# Shaping a nanobody against a RelE/ParE family toxin

The starting design is a 115-residue nanobody (VHH) that lies across a largely helical surface of its target, a RelE/ParE family toxin from a type II toxin-antitoxin system. All structures and binding effects described here are computed predictions, not experimental measurements.

Target sequence: MNQITFTRRALRDIKKLSLESQHRTELTIDALFDDVRAGDSLHGKWEGYWKLRAGDYRIIYLIKDESHVEIQYVRHRRKAYQRR

Starting nanobody: QVQLVESGGGLVQAGGSLRLSCAASGFTVSDYVIYWYRQAPGKEREWVAAISEGTDTTEYADSVKGRFTISRDNAKNTVYLQMNSLKPEDTAVYYCYVLVDRIYWGQGTQVTVSA

Folding the sequences together gives this model.
Amino acid sequence: MNQITFTRRALRDIKKLSLESQHRTELTIDALFDDVRAGDSLHGKWEGYWKLRAGDYRIIYLIKDESHVEIQYVRHRRKAYQRR
Amino acid sequence: QVQLVESGGGLVQAGGSLRLSCAASGFTVSDYVIYWYRQAPGKEREWVAAISEGTDTTEYADSVKGRFTISRDNAKNTVYLQMNSLKPEDTAVYYCYVLVDRIYWGQGTQVTVSA
Repeated sequence: MNQITFTRRALRDIKKLSLESQHRTELTIDALFDDVRAGDSLHGKWEGYWKLRAGDYRIIYLIKDESHVEIQYVRHRRKAYQRR
Repeated sequence: QVQLVESGGGLVQAGGSLRLSCAASGFTVSDYVIYWYRQAPGKEREWVAAISEGTDTTEYADSVKGRFTISRDNAKNTVYLQMNSLKPEDTAVYYCYVLVDRIYWGQGTQVTVSA
């Protein structure tokens, strides 16, 4: 099984969600245990980032290596690609 | 070490009741959202219930509302799922789940509801 780690930002983002959104997000992330490329790759200024969709939320992650992903943040679809 | 251990599963007739337990170690159950999921043979894993950190705010899947109750005993560091009015379609392996620093699942406990 692949390793999934979370940034402090990602953990905080998940904790702010409603219970329904939290379980949907966490179940969606579970796909990465089997396939680090389960999401969609991003391009342009987001090159190297990947996303998963969980309802109205987007889960942004990096592939650290072939067996390790790191969840970067979780944001509403309208805000997910804004620069930090 | 974070660990979740489910117990209380078994064979029960339709209309019966069971109480599942999720004993936690390595973290305090009141600090995290704790979930119950279930998976029947040949089906996707399904969310069942959740209980919030710090409060007793709960949510349920539509298929179990009014029949199942999630609760927490902080002194025992244990989360429960009280299942009433059981139906054959409730037959599944039931898992508890928490996100602490990473995702943790319990080993699961089998619930079988006979007609």

Residues are numbered sequentially along each chain, without an antibody numbering scheme. The nanobody's V33 in CDR1 and A50, S52 and E59 in CDR2 gather around the toxin's L19. Y35 in CDR1 rests on the toxin's H23 and E26, while framework residues W47 and Y37 cover the toxin's H23 and L27.

In CDR3, Y97 hydrogen-bonds to the toxin's E26, L99 nestles among the toxin's F6, L11, I14 and E26, and I103 meets the toxin's F6 and F33. Each mutant is made from, and compared with, the best design so far, called the parent.

## CDR2 and the toxin's charged residues

The first mutant combines A50→I, S52→A, E53→D and E59→R, and it ranks far higher than the starting design. The nanobody's E59 sits near the toxin's like-charged E20, whereas R59 forms a salt bridge with it. D53 pairs with the toxin's K15, which E53 only grazes. I50 reaches the toxin's H23, and A52 stays on the toxin's L19.

Better charge matching is a plausible explanation, although no single mutation can take the credit. All four are carried forward.

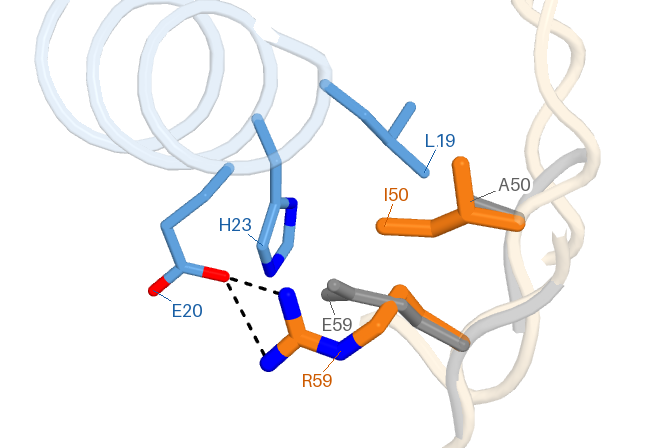
E59→R and A50→I near the toxin's L19, E20 and H23, with the old binder laid onto the new pose, old side chains in gray, new ones in orange and target residues in blue. Here and below, any dashes link polar atoms that lie close in one sampled model; the text counts only contacts that most of the models share.

## CDR3 and the neighboring CDR1 and CDR2 positions

V100→I, in CDR3, ranks lower than the parent. Both side chains merely brush the toxin's L11, so the extra carbon finds no new packing. Elsewhere, I50 gains contact with the toxin's L19, but Y37 loses a hydrogen bond to the toxin's D30. The local contacts do not explain the decline, and valine stays.

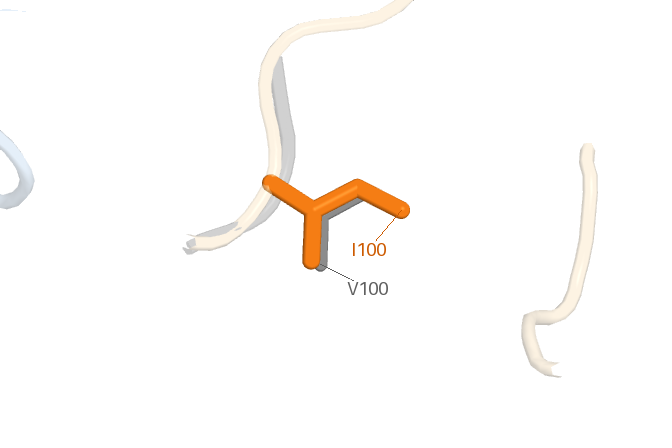
V100→I, with no toxin residue close enough to be drawn.

Together, D31→E and Y35→H in CDR1 and L99→I and V100→T in CDR3 are predicted to destabilize the complex greatly. The mutant has no reliable placement on the toxin. In the parent, D31's backbone hydrogen-bonds to the toxin's K15, Y35 covers the toxin's H23 and E26, and L99 fills a hydrophobic patch. Any of these could be disturbed.

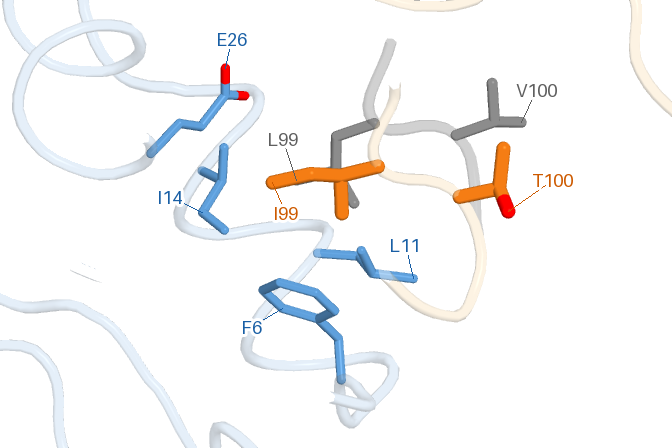
L99→I and V100→T with the toxin's F6, L11, I14 and E26.

With Y35→F alone, the design ranks lower. The ring still lies against the toxin's H23 and E26, and contacts even appear elsewhere, including a salt bridge from framework R45 to the toxin's D30. Only a hydroxyl has been removed, which suggests that a wholly nonpolar side chain is a poor neighbor for these polar residues.

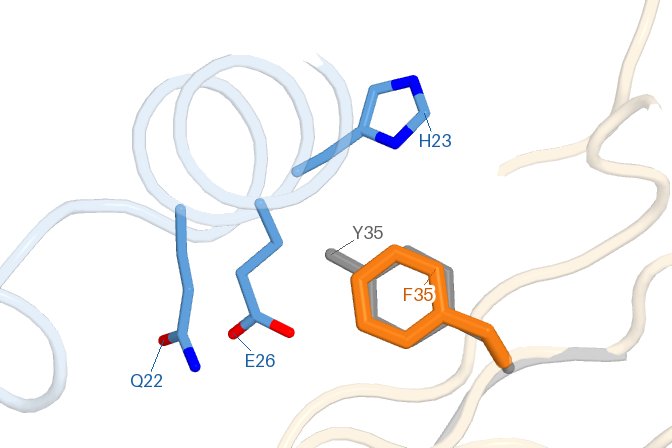
Y35→F beside the toxin's Q22, H23 and E26.

V100→A ranks far lower. The parent's valine hardly meets the toxin, yet with alanine the binding pose becomes uncertain. Since both a larger and a smaller side chain do worse, valine may help shape CDR3 itself.

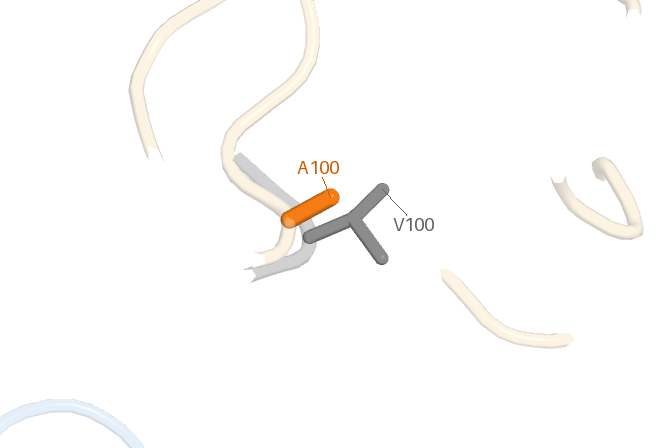
V100→A, with no toxin residue within drawing range.

At the next position, D101→F is predicted to destabilize the complex severely. The aspartate only skims the toxin's F6 and L11, and an aromatic ring there yields no dependable pose. The loop may need a small polar residue, though the contacts cannot establish this.

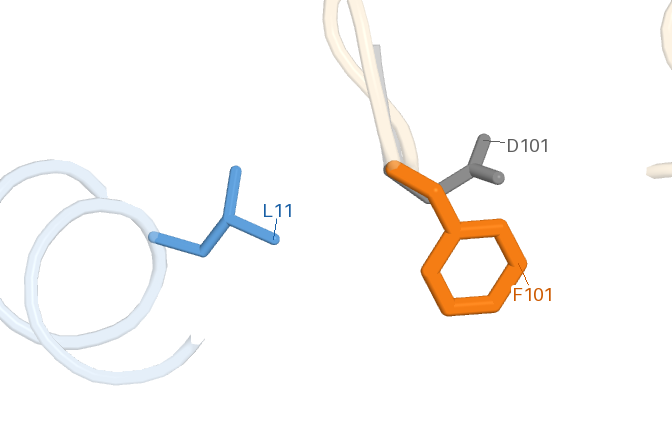
D101→F near the toxin's L11.

Y97→N puts the design far below the parent. Tyrosine both leans on the toxin's E26 and hydrogen-bonds to it, while the shorter asparagine scarcely reaches it. The nanobody's D31, V33 and Y37 also lose their contacts with the toxin's K15, Q22 and D30, respectively. Polarity alone seems insufficient without tyrosine's reach and bulk.

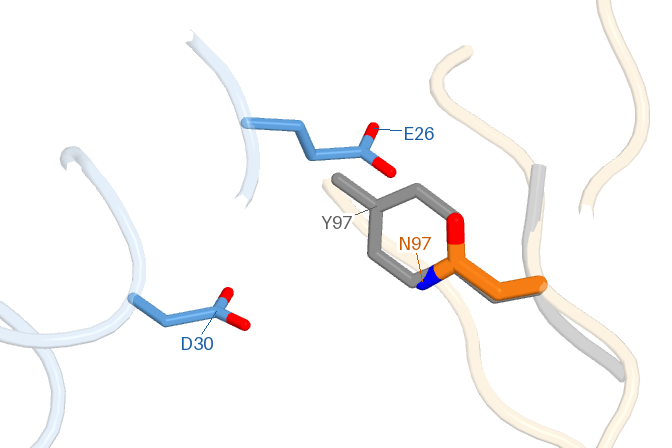
Y97→N with the toxin's E26 and D30.

In CDR2, A52→V ranks much lower. Alanine sits directly against the toxin's L19, and with valine the model cannot settle on a pose. A side chain that branches so close to the backbone probably does not fit.

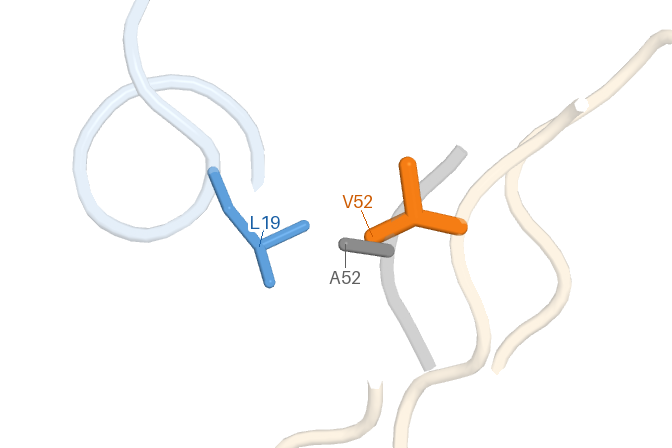
A52→V next to the toxin's L19.

A mutant carrying A52→S, L99→I, R102→Y and I103→F is predicted to destabilize the complex strongly. It has no trustworthy pose in which to inspect new contacts. In the parent, L99 and I103 both rest on the toxin's F6, and R102 just reaches it. Reshaping all three may spoil that fit, but their effects cannot be separated.

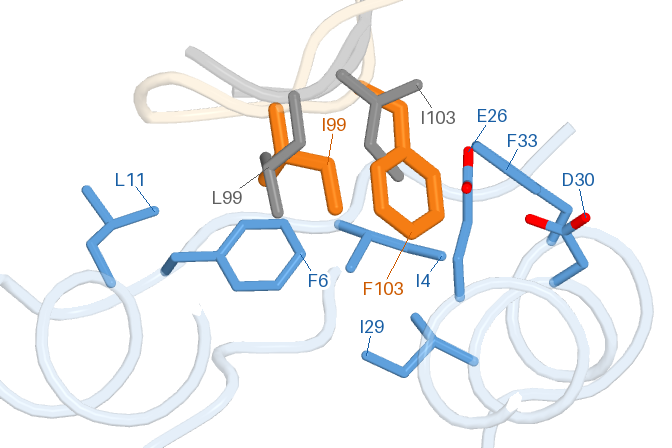
I103→F and L99→I among toxin residues including F6, L11, I29 and F33.

The combination of I50→P, T57→V, L99→I and D101→Y also ranks far lower. The parent's I50 and T57 touch the toxin's H23 and L19, but the mutant's placement is unresolved. Proline could distort the CDR2 strand, and position 101 again receives a ring. L99→I recurs in these poorly ranked combinations without being tested alone, so the blame remains shared.

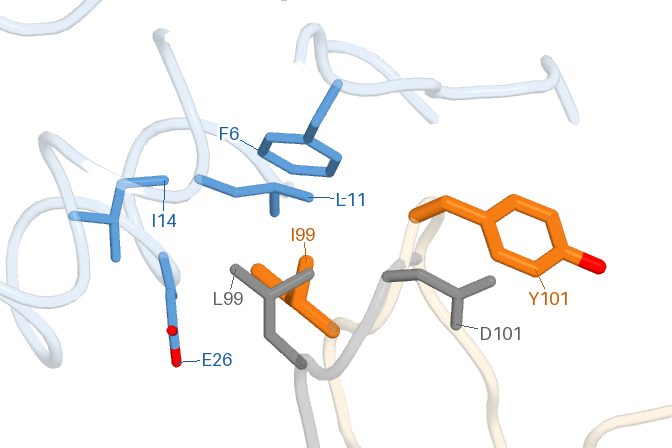
L99→I and D101→Y with the toxin's F6, L11, I14 and E26.

## CDR1 facing K15, H23 and E26

Y35→Q is predicted to stabilize the complex. Glutamine trades the ring's packing on the toxin's H23 and E26 for a hydrogen bond to E26, and the nanobody's I50 picks up contact with the toxin's L19. Read alongside phenylalanine, this suggests that a flexible hydrogen-bond donor suits the site better than aromatic surface does. This mutant becomes the parent.

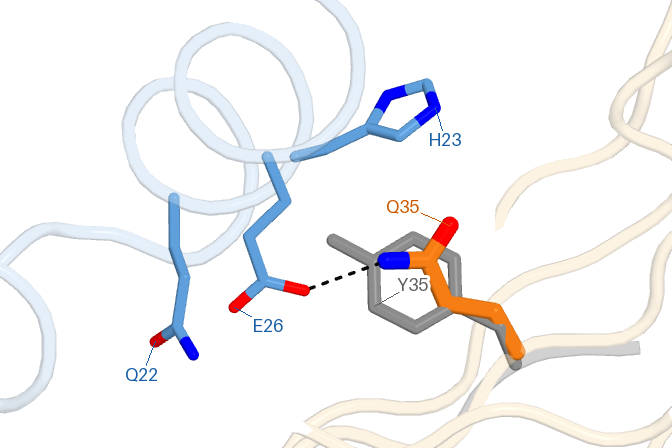
Y35→Q beside the toxin's Q22, H23 and E26.

Y32→D ranks lower than the new parent. Aspartate forms a salt bridge with the toxin's K15, which tyrosine only brushes. However, D53 loses its own salt bridge to that lysine, D31 loses its backbone hydrogen bond to it, and I50 leaves the toxin's H23. Despite small gains elsewhere, the new pairing appears to displace existing interactions, so Y32 is retained.

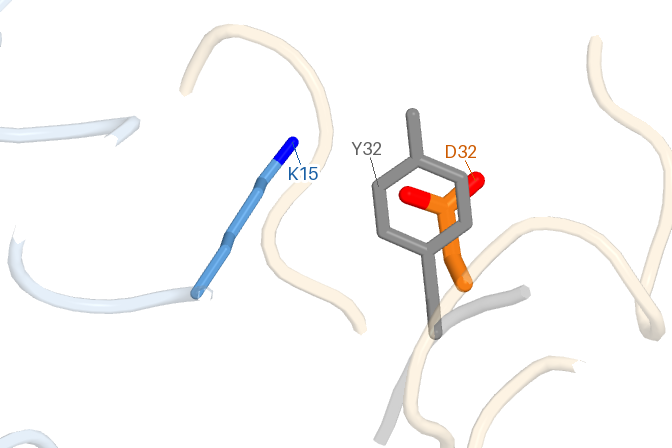
Y32→D near the toxin's K15.

Q35→K leaves the ranking essentially unchanged. Lysine makes a salt bridge with the toxin's E26, and both touches and hydrogen-bonds to the toxin's H23. The cost of taking a charge out of water may offset these added contacts. Either flexible donor seems acceptable, and the parent keeps glutamine.

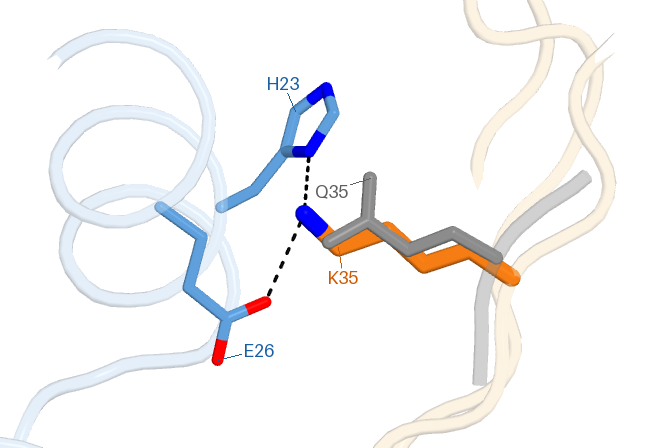
Q35→K with the toxin's H23 and E26.

## The surroundings of L19 and E26

Combining D53→N and T57→G in CDR2 with Y97→I and L99→G in CDR3 is predicted to destabilize the complex markedly. No convincing pose emerges. The mutations remove the charge paired with the toxin's K15, a side chain on its L19, the ring on its E26 and the leucine in its hydrophobic patch. With so much removed at once, no single cause stands out.

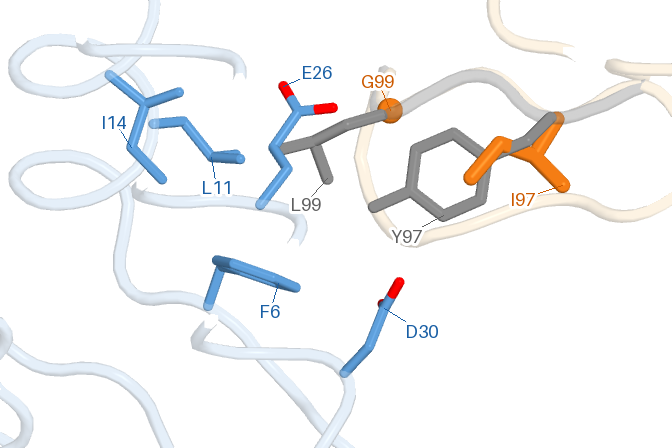
L99→G and Y97→I laid onto the parent's pose, with the toxin's F6, L11, I14, E26 and D30.

T57→F falls far below the parent in rank. Threonine and phenylalanine both contact the toxin's L19, so the larger side chain gains no new partner. Crowding is possible, but the contacts do not account for so large a drop.

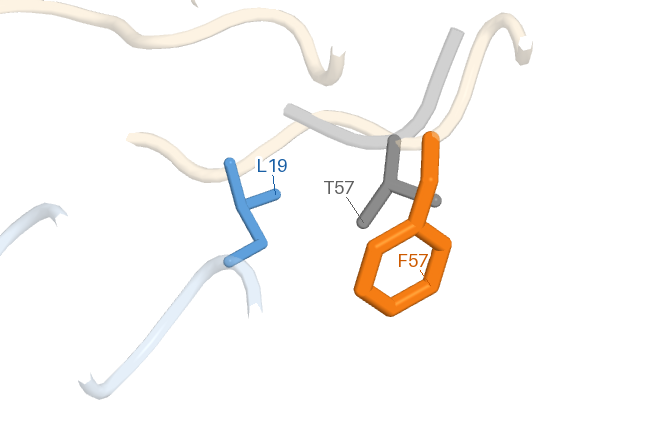
T57→F against the toxin's L19.

The mutant with V33→T, Q35→Y, I50→A and A52→S ranks far lower. T33 hydrogen-bonds to the toxin's Q22 but gives up valine's packing on the toxin's L19. A50 barely reaches that leucine and loses the toxin's H23, while S52 keeps its contact. Y35 hydrogen-bonds to the toxin's E26 and the backbone of its H23. The added polar contacts apparently cannot make up for thinner hydrophobic cover around L19.

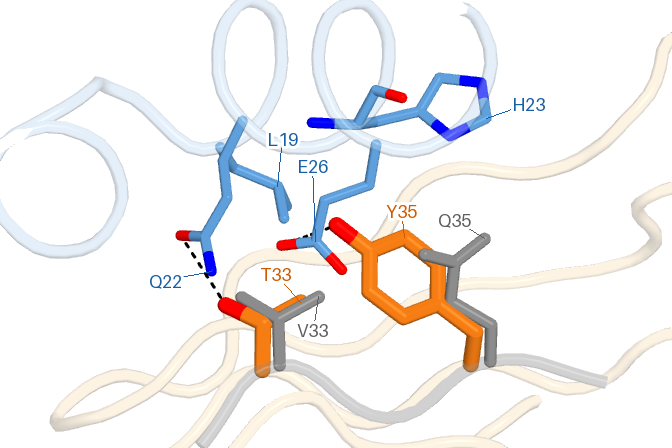
Q35→Y and V33→T with the toxin's L19, Q22, H23 and E26.

On its own, A52→S ranks about level with the parent. Serine rests on the toxin's L19 just as alanine does, so a small side chain appears sufficient whether or not it is polar. This also points to the other three mutations as the likelier source of the preceding drop. Alanine remains in place.

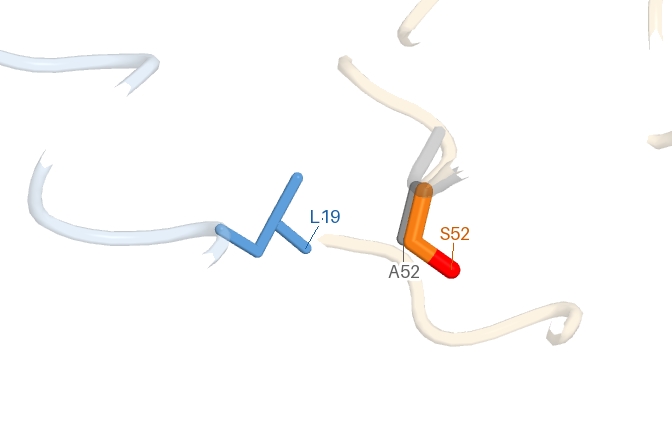
A52→S beside the toxin's L19.

A52→P is predicted to destabilize the complex substantially. Proline still touches the toxin's L19, but the nanobody's T57 no longer does. Its rigid ring may bend CDR2 out of shape. Across the variants tried, position 52 tolerates only the small, unbranched alanine and serine.

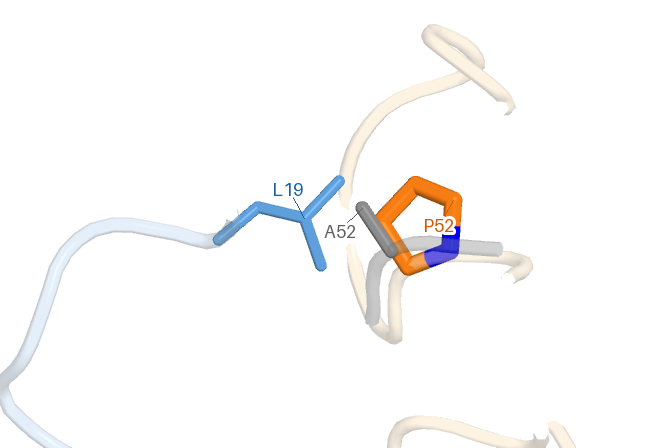
A52→P beside the toxin's L19.

## CDR3 near F6 and F33

I103→M ranks higher than the parent. Methionine keeps isoleucine's contacts with the toxin's F6 and F33 and extends to the toxin's I29 and D30. Its longer, flexible chain probably follows this surface more closely. Elsewhere, Q35 gains packing on the toxin's H23, while D31, V33 and I50 lose contacts with the toxin's K15, Q22 and H23, respectively. The mutation is kept.

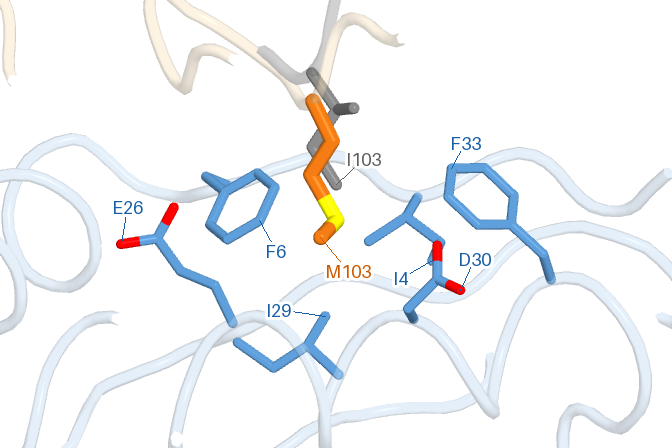
I103→M among the toxin's I4, F6, E26, I29, D30 and F33.

## What this target wants from a binder

The best design overall carries Y35→Q, A50→I, S52→A, E53→D, E59→R and I103→M. It ranks far higher than the starting design, and its interface is predicted with confidence.

Final nanobody: QVQLVESGGGLVQAGGSLRLSCAASGFTVSDYVIQWYRQAPGKEREWVAIIADGTDTTRYADSVKGRFTISRDNAKNTVYLQMNSLKPEDTAVYYCYVLVDRMYWGQGTQVTVSA

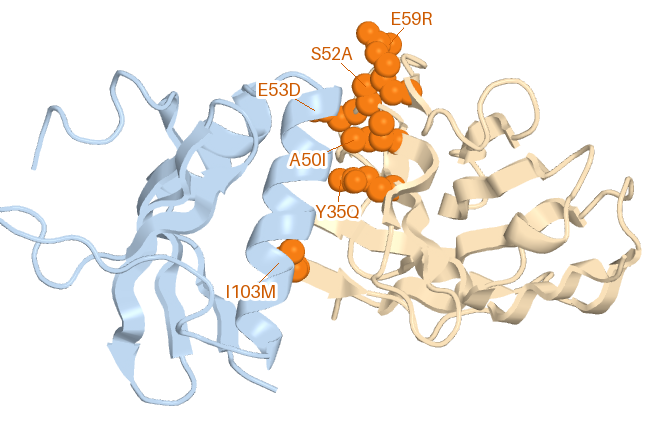
The whole final complex, with the toxin in pale blue, the nanobody in pale orange and the side chains that differ from the start as orange spheres.

The predictions favor close-fitting cover over two hydrophobic areas. The toxin's L19 is surrounded by the nanobody's V33, I50, A52, T57 and R59, with alanine or serine preferred at 52 and threonine over phenylalanine at 57. The patch around the toxin's F6 takes leucine at nanobody position 99 and methionine at 103. Framework Y37 and W47 cover the toxin's L27 and H23 alongside.

Between these areas, the toxin's E26 is best served by tyrosine at nanobody position 97 and a flexible donor, glutamine or lysine, at 35. In the final model, the nanobody's D53 pairs with the toxin's K15, and its R45 with the toxin's D30. R59 removes a like-charge pairing with the toxin's E20, although its salt bridge is absent from that model.

The predictions disfavor valine or proline at nanobody position 52, phenylalanine at 35 or 101, a short replacement for Y97, and an aspartate at 32 that competes for the toxin's K15. They also favor leaving V100 alone, even though it makes little direct contact with the toxin.